Interviewer: The target is gamma-glutamylcyclotransferase from Bacteroidota.

Target sequence: MKQDQHHLFVYGSLRKGFHHAVHQYISKYFSFVCNGKIKGTLSDMGEYPAATPCEEEHYIIGELYVINNEDEFNWAIEQLDEYEGLFPEEDEGEKVLFQREMTTVFADTGDIKHAWVYWYNGDISGRPVIASGDVMQYIREKYKQST

Starting minibinder: MEERRRMSRIQRELLAEGIEEIIEEAKSGEISKEEAKELVYMMGMLNRGPDPLEIVRDAERAIEN

Computed backbone of the complex, before any changes:
Amino acid sequence: MKQDQHHLFVYGSLRKGFHHAVHQYISKYFSFVCNGKIKGTLSDMGEYPAATPCEEEHYIIGELYVINNEDEFNWAIEQLDEYEGLFPEEDEGEKVLFQREMTTVFADTGDIKHAWVYWYNGDISGRPVIASGDVMQYIREKYKQST
Amino acid sequence: MEERRRMSRIQRELLAEGIEEIIEEAKSGEISKEEAKELVYMMGMLNRGPDPLEIVRDAERAIEN
Repeated sequence: MKQDQHHLFVYGSLRKGFHHAVHQYISKYFSFVCNGKIKGTLSDMGEYPAATPCEEEHYIIGELYVINNEDEFNWAIEQLDEYEGLFPEEDEGEKVLFQREMTTVFADTGDIKHAWVYWYNGDISGRPVIASGDVMQYIREKYKQST
Repeated sequence: MEERRRMSRIQRELLAEGIEEIIEEAKSGEISKEEAKELVYMMGMLNRGPDPLEIVRDAERAIEN
């Protein structure tokens, strides 16, 4: 369905209730559909979490959104791509750390959906797994350990 | 020595704006100082900001201003 092509799954800074300015942007163009999870491994990269796809029974907790107006999708997603660091400029000199791909979403409603997700594109070898799949919980725990 | 971290221009702007909002919420009493510090840390971590703990200390000083 064309609607599946215009779904977005967020698990970090774009989630409802976290970041005032960023969430206002996503809510301008996207509407919340449901909570859910995707198959993926969260890894502790030291100073940030990273999500990579997996076939194991590892899940990442997040929220499913749909575009309000399909004509606006390309504009809205380009802004999010830039935010996430998917740079078109070759003069950055750095490897593109994230890329956007479609994946299966297991909605809390019991439905199966498909949505775009931002995946880490770097090396996770030897990094600890964040078993909860919850980015916000991980960051809170890491903060307590650092203070 | 930690490896350099690079933020997009958008991430830098949102980090700064978000921290200012959190500081104001703490000063107004909408959230506690400890809640504000945790939110600032989360902002730094999720936007790949430099030294999230230093950002927290700067925010704490601003709240106590």

Designer: All structures and outcomes here are computed predictions, with no experimental test behind them.

Interviewer: The first design is M43L+G44S. Binder Met43 rests on target Phe18, while Gly44 has no lasting contact. In which direction does the pair push binding?

Designer: Upward, in the prediction, so this becomes the reference, the design that further mutations are made on and compared with. Leu43 lies against target His20. Elsewhere, binder Arg9 gains a salt bridge to target Glu82, and binder Asp51 a backbone hydrogen bond to target Glu47. Serine may steady the helix better than glycine, but either mutation could be responsible.

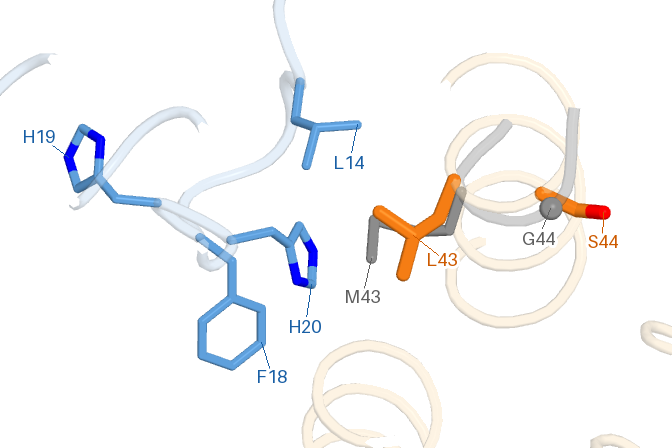
M43L+G44S near target Phe18, His19 and His20, with old side chains gray, new ones orange and target residues blue. Dashes in these pictures mark polar contacts in a single prediction; the text goes by what most predictions agree on, which may be fewer bonds.

Interviewer: Binder Gln11 hydrogen-bonds to target Tyr83's backbone, Met45 touches target Glu47, Tyr48, Tyr138 and Ile139, and Arg48 pairs with target Glu84 beside Tyr48 and Phe98. Does Q11Y+M45V+R48L weaken the interaction?

Designer: Yes, it is predicted to weaken greatly. No reliable bound arrangement emerges, so the new contacts are unknown. Disturbing these polar and packing anchors together is probably too much.

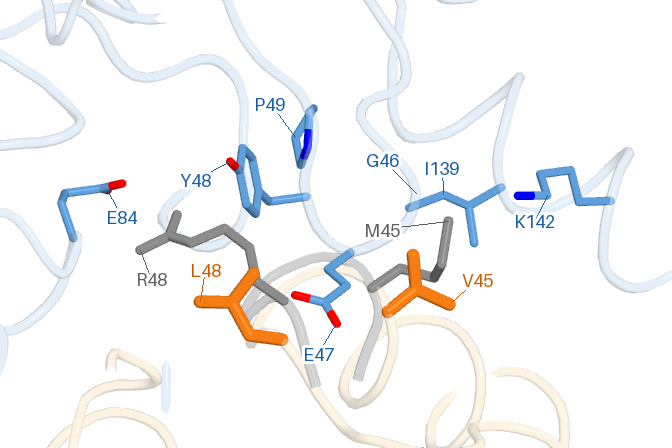
M45V+R48L near target Glu47, Tyr48, Glu84 and Ile139.

Interviewer: Suppose R9H+R48H were present, replacing the arginines paired with target Glu82 and Glu84. Would this be a poorer binder?

Designer: Yes, a poorer one, as modelled. His9 has no stable partner, and His48 keeps only target Tyr48. The binder shifts, and its Arg4 replaces its Arg6 at target Glu47. Histidine, shorter and mostly neutral, probably cannot reproduce Arg48's combination of charge and packing, though the mutations are not separated.

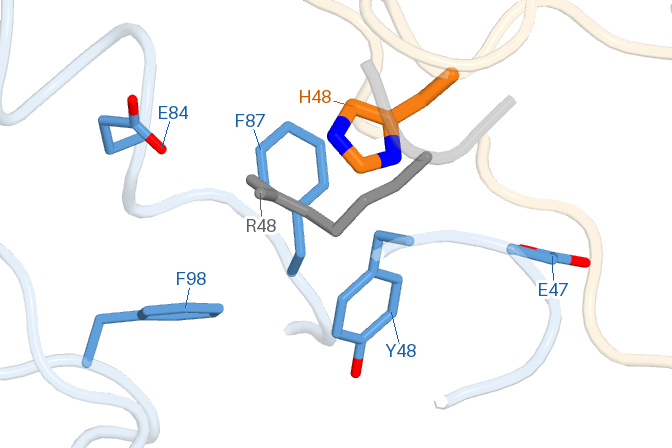
R48H near target Tyr48, Glu84 and Phe98.

Interviewer: M45N+R48M changes the methionine lying between target Tyr48 and Ile139 and the arginine paired with target Glu84. In which direction does it push binding?

Designer: Sharply downward, by prediction. The binder moves, and its Asn45 retains only target Ile139. Met48 touches target Tyr48 and bonds backbone to backbone with target Glu47, but the salt bridge is gone. Lost reach at 45 and lost charge at 48 may both matter.

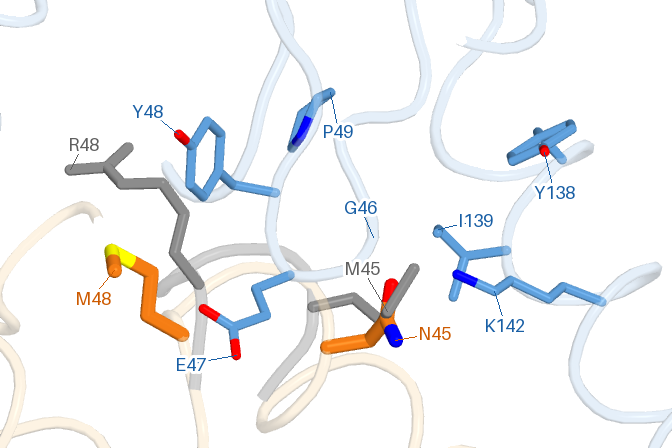
M45N+R48M near target Glu47, Tyr48 and Ile139.

Interviewer: Binder Arg6 pairs with target Glu47 and leans on target Tyr48, while Gln11 holds target Tyr83. Does R6N+Q11Y weaken the interaction?

Designer: Yes, the computed interaction is much weaker. Asn6 makes no lasting contact, and Tyr11 touches target Tyr83 without the hydrogen bond. The binder shifts, and its Arg9 and Ile10 leave target Glu82. A bulky ring at 11, or lost packing at 6, may unseat this region.

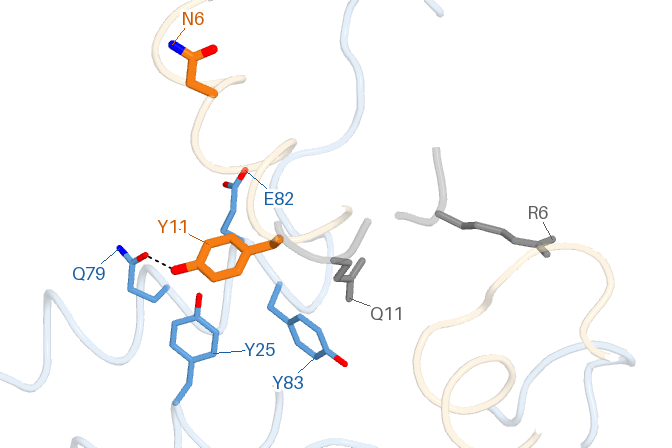
R6N+Q11Y near target Tyr25, Glu82 and Tyr83, with the old binder laid onto the new pose.

Interviewer: Binder Leu39 has no regular target partner, and Asn47 hydrogen-bonds to target Tyr83. Suppose L39E+N47L were present. Would the binder be poorer?

Designer: No, it is predicted to be better, and it becomes the reference. Glu39 has no regular partner either, Leu47 only grazes target Ser13 and Tyr83, and binder Leu43 picks up target His19. Leucine may suit the aromatic neighborhood, but these contacts do not really explain the gain.

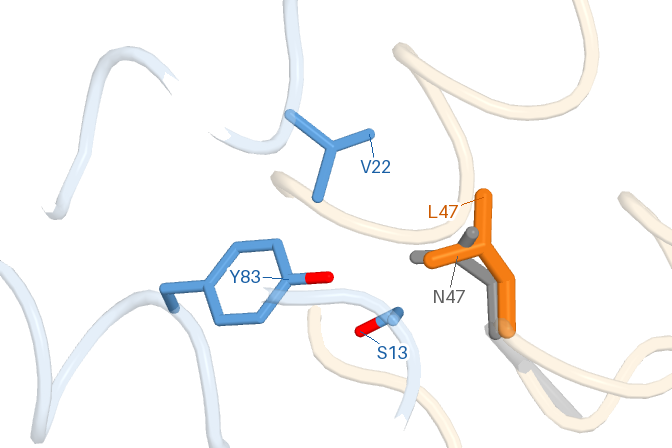
N47L near target Ser13, Val22 and Tyr83.

Interviewer: Binder Arg4 pairs with target Glu92, Ser8 bonds to target Tyr83's backbone, and Leu46 nestles among target Gly12, Ser13, Phe18, Met136 and Ile139. Which way does R4E+S8A+L46M push binding?

Designer: Nowhere; predicted binding stays about level, and the reference stands. Glu4 and Ala8 make only glancing contacts, while Met46 fills the same pocket and adds target Val135. The pocket seems to accept either hydrophobic chain, and the lost polar links may be dispensable.

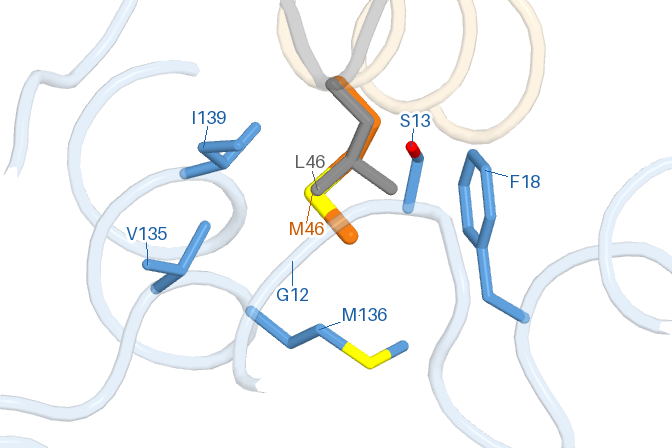
L46M near target Phe18, Val135, Met136 and Ile139.

Interviewer: Binder Ile10 sits against target Tyr25, Glu82 and Tyr83, Arg48 pairs with target Glu84, and Leu53 touches target Ser146. Does I10E+R48M+L53F weaken the interaction?

Designer: Yes, severely, in the model. Glu10 puts a negative charge beside target Glu82. Met48 keeps target Tyr48 and Phe98 but loses the salt bridge, while Phe53 still meets target Ser146. Added repulsion and lost attraction on this acidic patch are the likely causes.

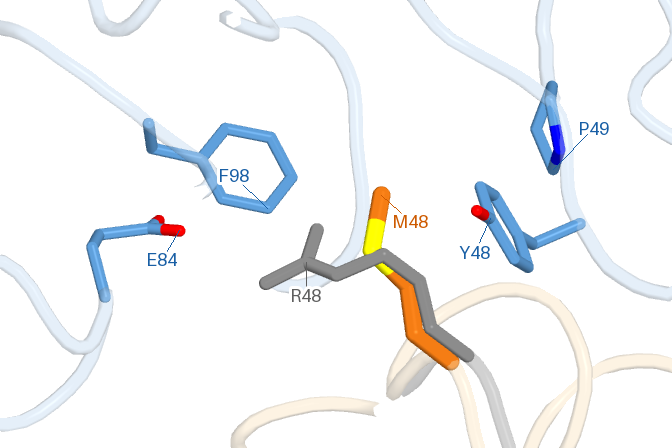
R48M near target Tyr48, Glu84 and Phe98.

Interviewer: Binder Arg4 and Arg9 currently pair with target Glu92 and Glu89. Suppose R4E+R9L were present. Would the binder be poorer?

Designer: No, it is predicted to be about as good, and the reference is kept. Neither new residue holds on to the target. Those bridges probably contribute little, as is common where water competes for charges.

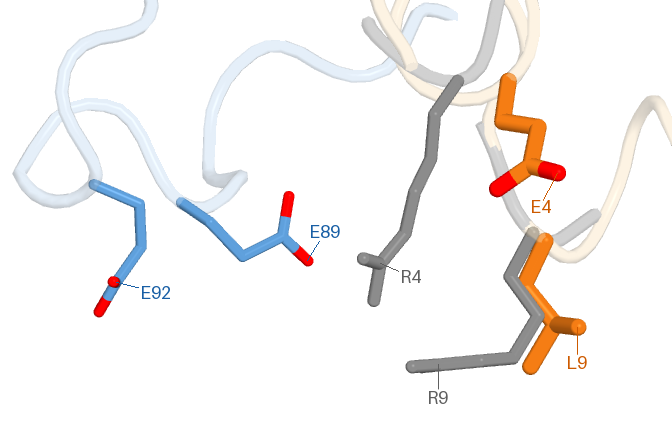
R4E+R9L near target Glu89 and Glu92.

Interviewer: Binder Arg6 engages target Glu47 and Tyr48, and Asp51 bonds through its backbone to that same glutamate despite their like charges. In which direction does R6H+D51G push binding?

Designer: Computed binding stays put, and so does the reference. His6 loses the salt bridge but still leans on target Tyr48, and Gly51 preserves the backbone bond. Removing a repulsion may offset losing an attraction.

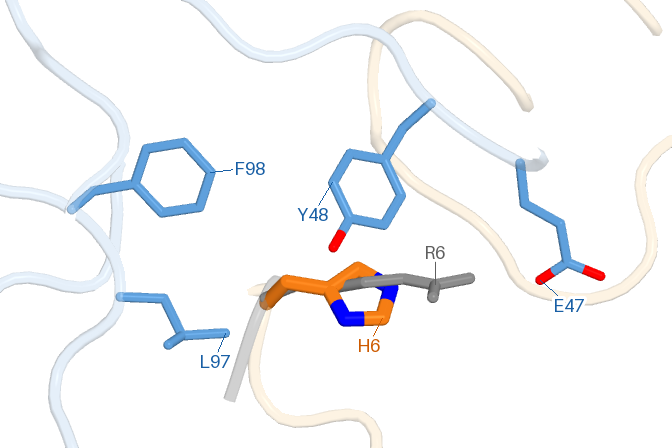
R6H near target Glu47 and Tyr48.

Interviewer: Binder Lys37 brushes target Tyr143, and Leu53 rests on target Ser146. Does K37L+L53E weaken the interaction?

Designer: No, the modelled interaction is essentially unaffected, so neither mutation is kept. Leu37 and Glu53 only skim those same partners, suggesting that these peripheral positions carry little weight.

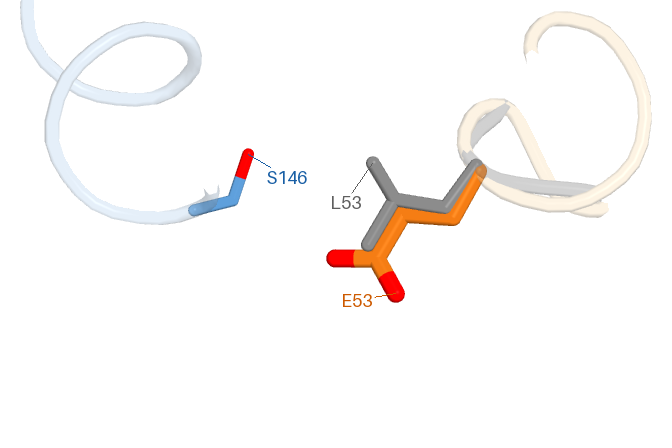
L53E near target Ser146.

Interviewer: Binder Glu3 has no stable partner, Lys37 brushes target Tyr143, and Met45 touches target Glu47, Tyr48, Tyr138 and Ile139. Suppose E3R+K37L+M45R were present. Would the binder be poorer?

Designer: No, better by prediction, and this is the new reference. Arg45 forms a salt bridge with target Asp44 and hydrogen-bonds to the backbone of target Gly46 and Glu47, while still touching target Ile139. Binder Glu39 also gains target Arg140. Arg3 and Leu37 add no contacts, so arginine's reach into the acidic loop is a plausible explanation, although M45R is not isolated.

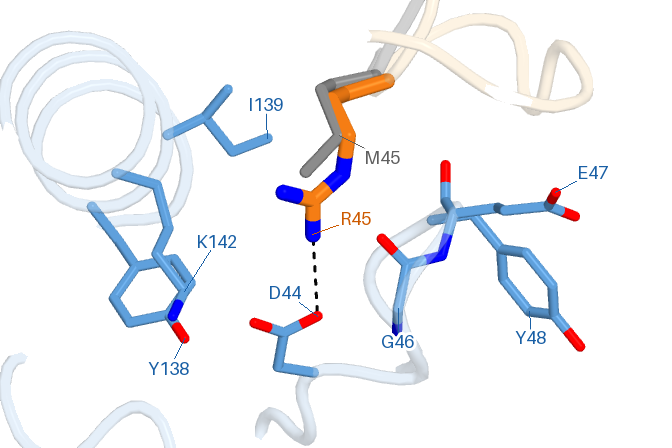
M45R near target Asp44, Gly46, Glu47 and Ile139.

Interviewer: Along one binder helix, Leu37 grazes target Tyr143, Glu39 pairs with target Arg140, and Tyr41 lies on target Ile139 and Tyr143. Which way does L37H+E39A+Y41I push binding?

Designer: Steeply downward, as predicted, with no trustworthy complex to inspect. Losing the aromatic ring and the salt bridge together may loosen the hold on that target helix.

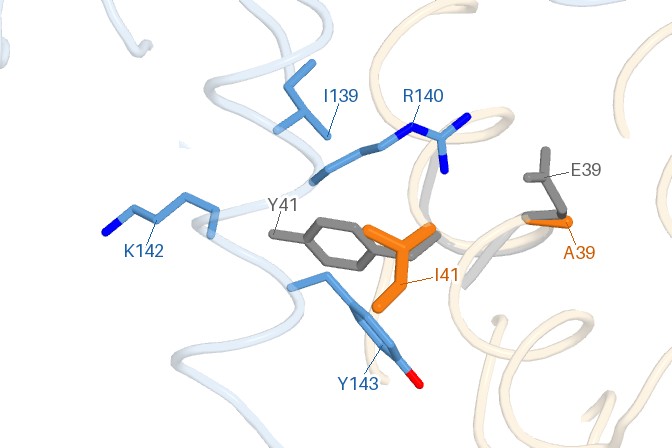
E39A+Y41I near target Ile139, Arg140 and Tyr143, with the variant laid onto the reference's pose.

Interviewer: Binder Arg9 now pairs with target Glu82. Does R9Y+Y41R, which also replaces the ring on target Ile139 and Tyr143, weaken the interaction?

Designer: Yes, the predicted loss is large, and the binder's placement becomes uncertain. Position 9 tolerates leucine in an earlier design, so suspicion falls on Arg41, a positive charge near target Arg140 and Lys142. A bulky Tyr9 could also contribute.

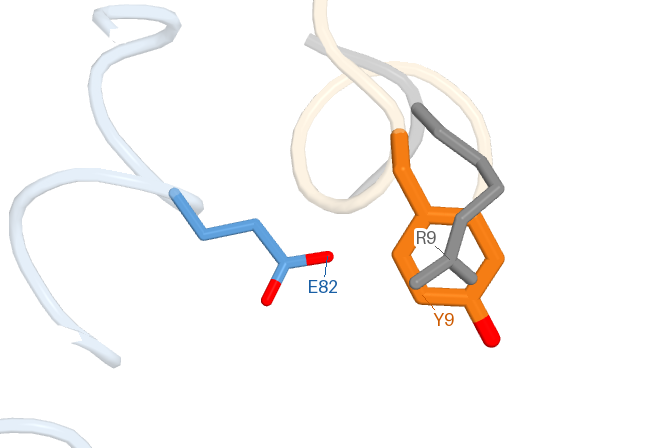
R9Y near target Glu82, with the variant laid onto the reference's pose.

Interviewer: Suppose E39N+R48F were present, replacing the partners of target Arg140 and Glu84. Would the binder be poorer?

Designer: Yes, far poorer, as computed. Asn39 has no lasting contact, and Phe48 keeps only target Tyr48. Binder Glu38 and Arg45 lose their salt bridges too. A ring cannot replace arginine's bonds to target Glu84, and the pair's disturbance seems to spread.

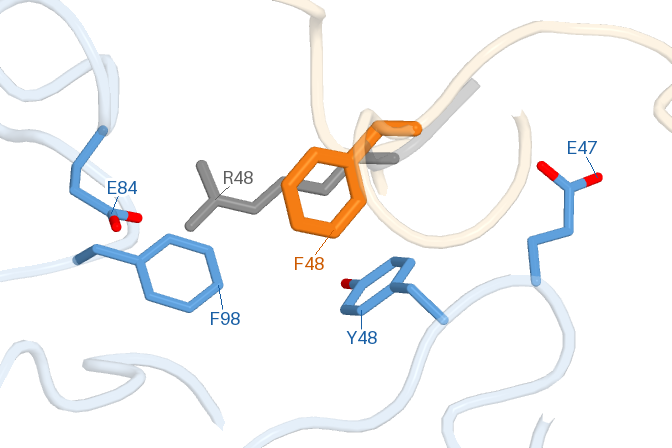
R48F near target Tyr48, Glu84 and Phe98.

Interviewer: Binder Glu38 pairs with target Arg140 and touches target Tyr143, while Arg48 holds target Glu84. In which direction does E38H+R48Y push binding?

Designer: Far downward, in the model, and the new contacts cannot be assigned. Removing salt bridges at two separate patches probably leaves the binder poorly anchored.

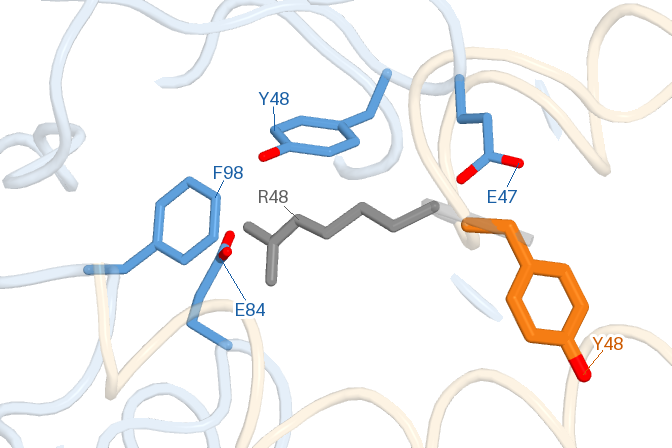
R48Y near target Tyr48, Glu84 and Phe98, with the variant laid onto the reference's pose.

Interviewer: Binder Glu21 and Pro50 lightly touch target His19 and Glu47, respectively, and Glu38 holds target Arg140. Does E21K+E38V+P50E weaken the interaction?

Designer: Yes, it is expected to weaken greatly, and no dependable arrangement appears. Val38 cannot form the salt bridge, while Glu50 may loosen the binder's loop or repel target Glu47. The three mutations' shares are unknown.

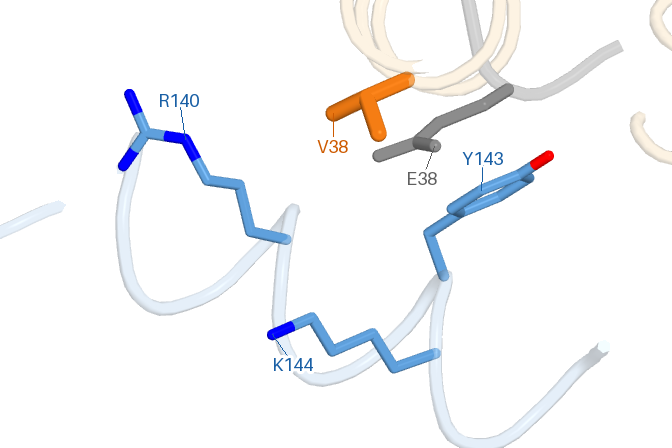
E38V near target Arg140, Tyr143 and Lys144.

Interviewer: Binder Arg5 pairs with target Glu94, and Leu43 lies on target Phe18 and His19. Suppose R5K+L43H were present. Would the binder be poorer?

Designer: Yes, much poorer by prediction, with no well-defined complex. Lysine preserves the charge, so a polar histidine against target Phe18 is the likelier cause, though that is unproven.

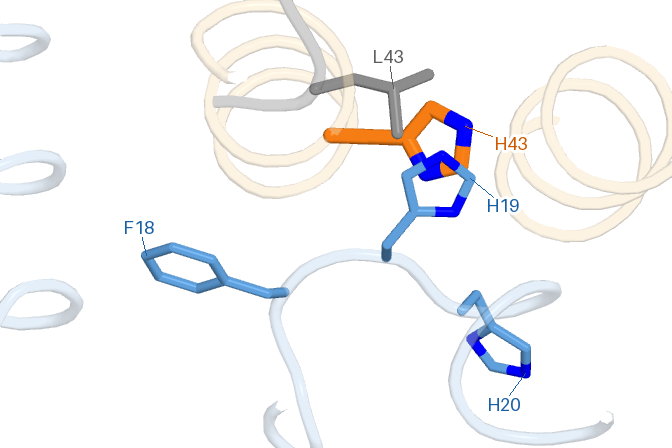
L43H near target Phe18, His19 and His20.

Interviewer: Which design is best overall?

Designer: The one carrying E3R+K37L+L39E+M43L+G44S+M45R+N47L. It is predicted to bind far better than the start, with a confidently modelled interface.

Final sequence: MERRRRMSRIQRELLAEGIEEIIEEAKSGEISKEEALEEVYMLSRLLRGPDPLEIVRDAERAIEN

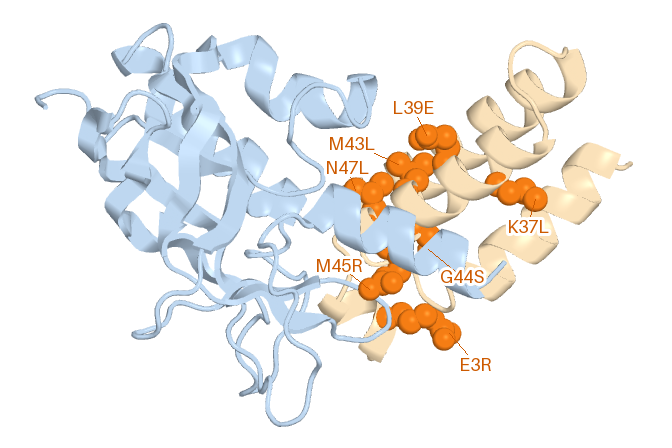
The final complex, with the target pale blue, the binder pale orange and side chains that differ from the start as orange spheres.

Interviewer: What does this target want from a binder?

Designer: The predictions favor a hydrophobic center flanked by matched charges. In the center, binder position 46 takes leucine or methionine against target Phe18, Met136 and Ile139, supported by binder Met42 and Leu43. Binder Tyr41 covers target Ile139 and Tyr143. Binder Ile10, Leu14 and Leu47 gather around target Tyr83, whose backbone bonds to binder Gln11.

Around that center, they favor arginines at binder 45 and 48, reaching target Asp44 and Glu84, and glutamates at binder 38 and 39, facing target Arg140. Binder positions 4, 8, 37 and 53 look more forgiving.

They argue against replacing Arg48, since every design that does so fares worse. They also disfavor an acid at 10, a bulky ring at 11, a short chain at 45, histidine at 43, and losing Tyr41 or either glutamate. These mutations all come in combinations, so each individual preference remains an inference.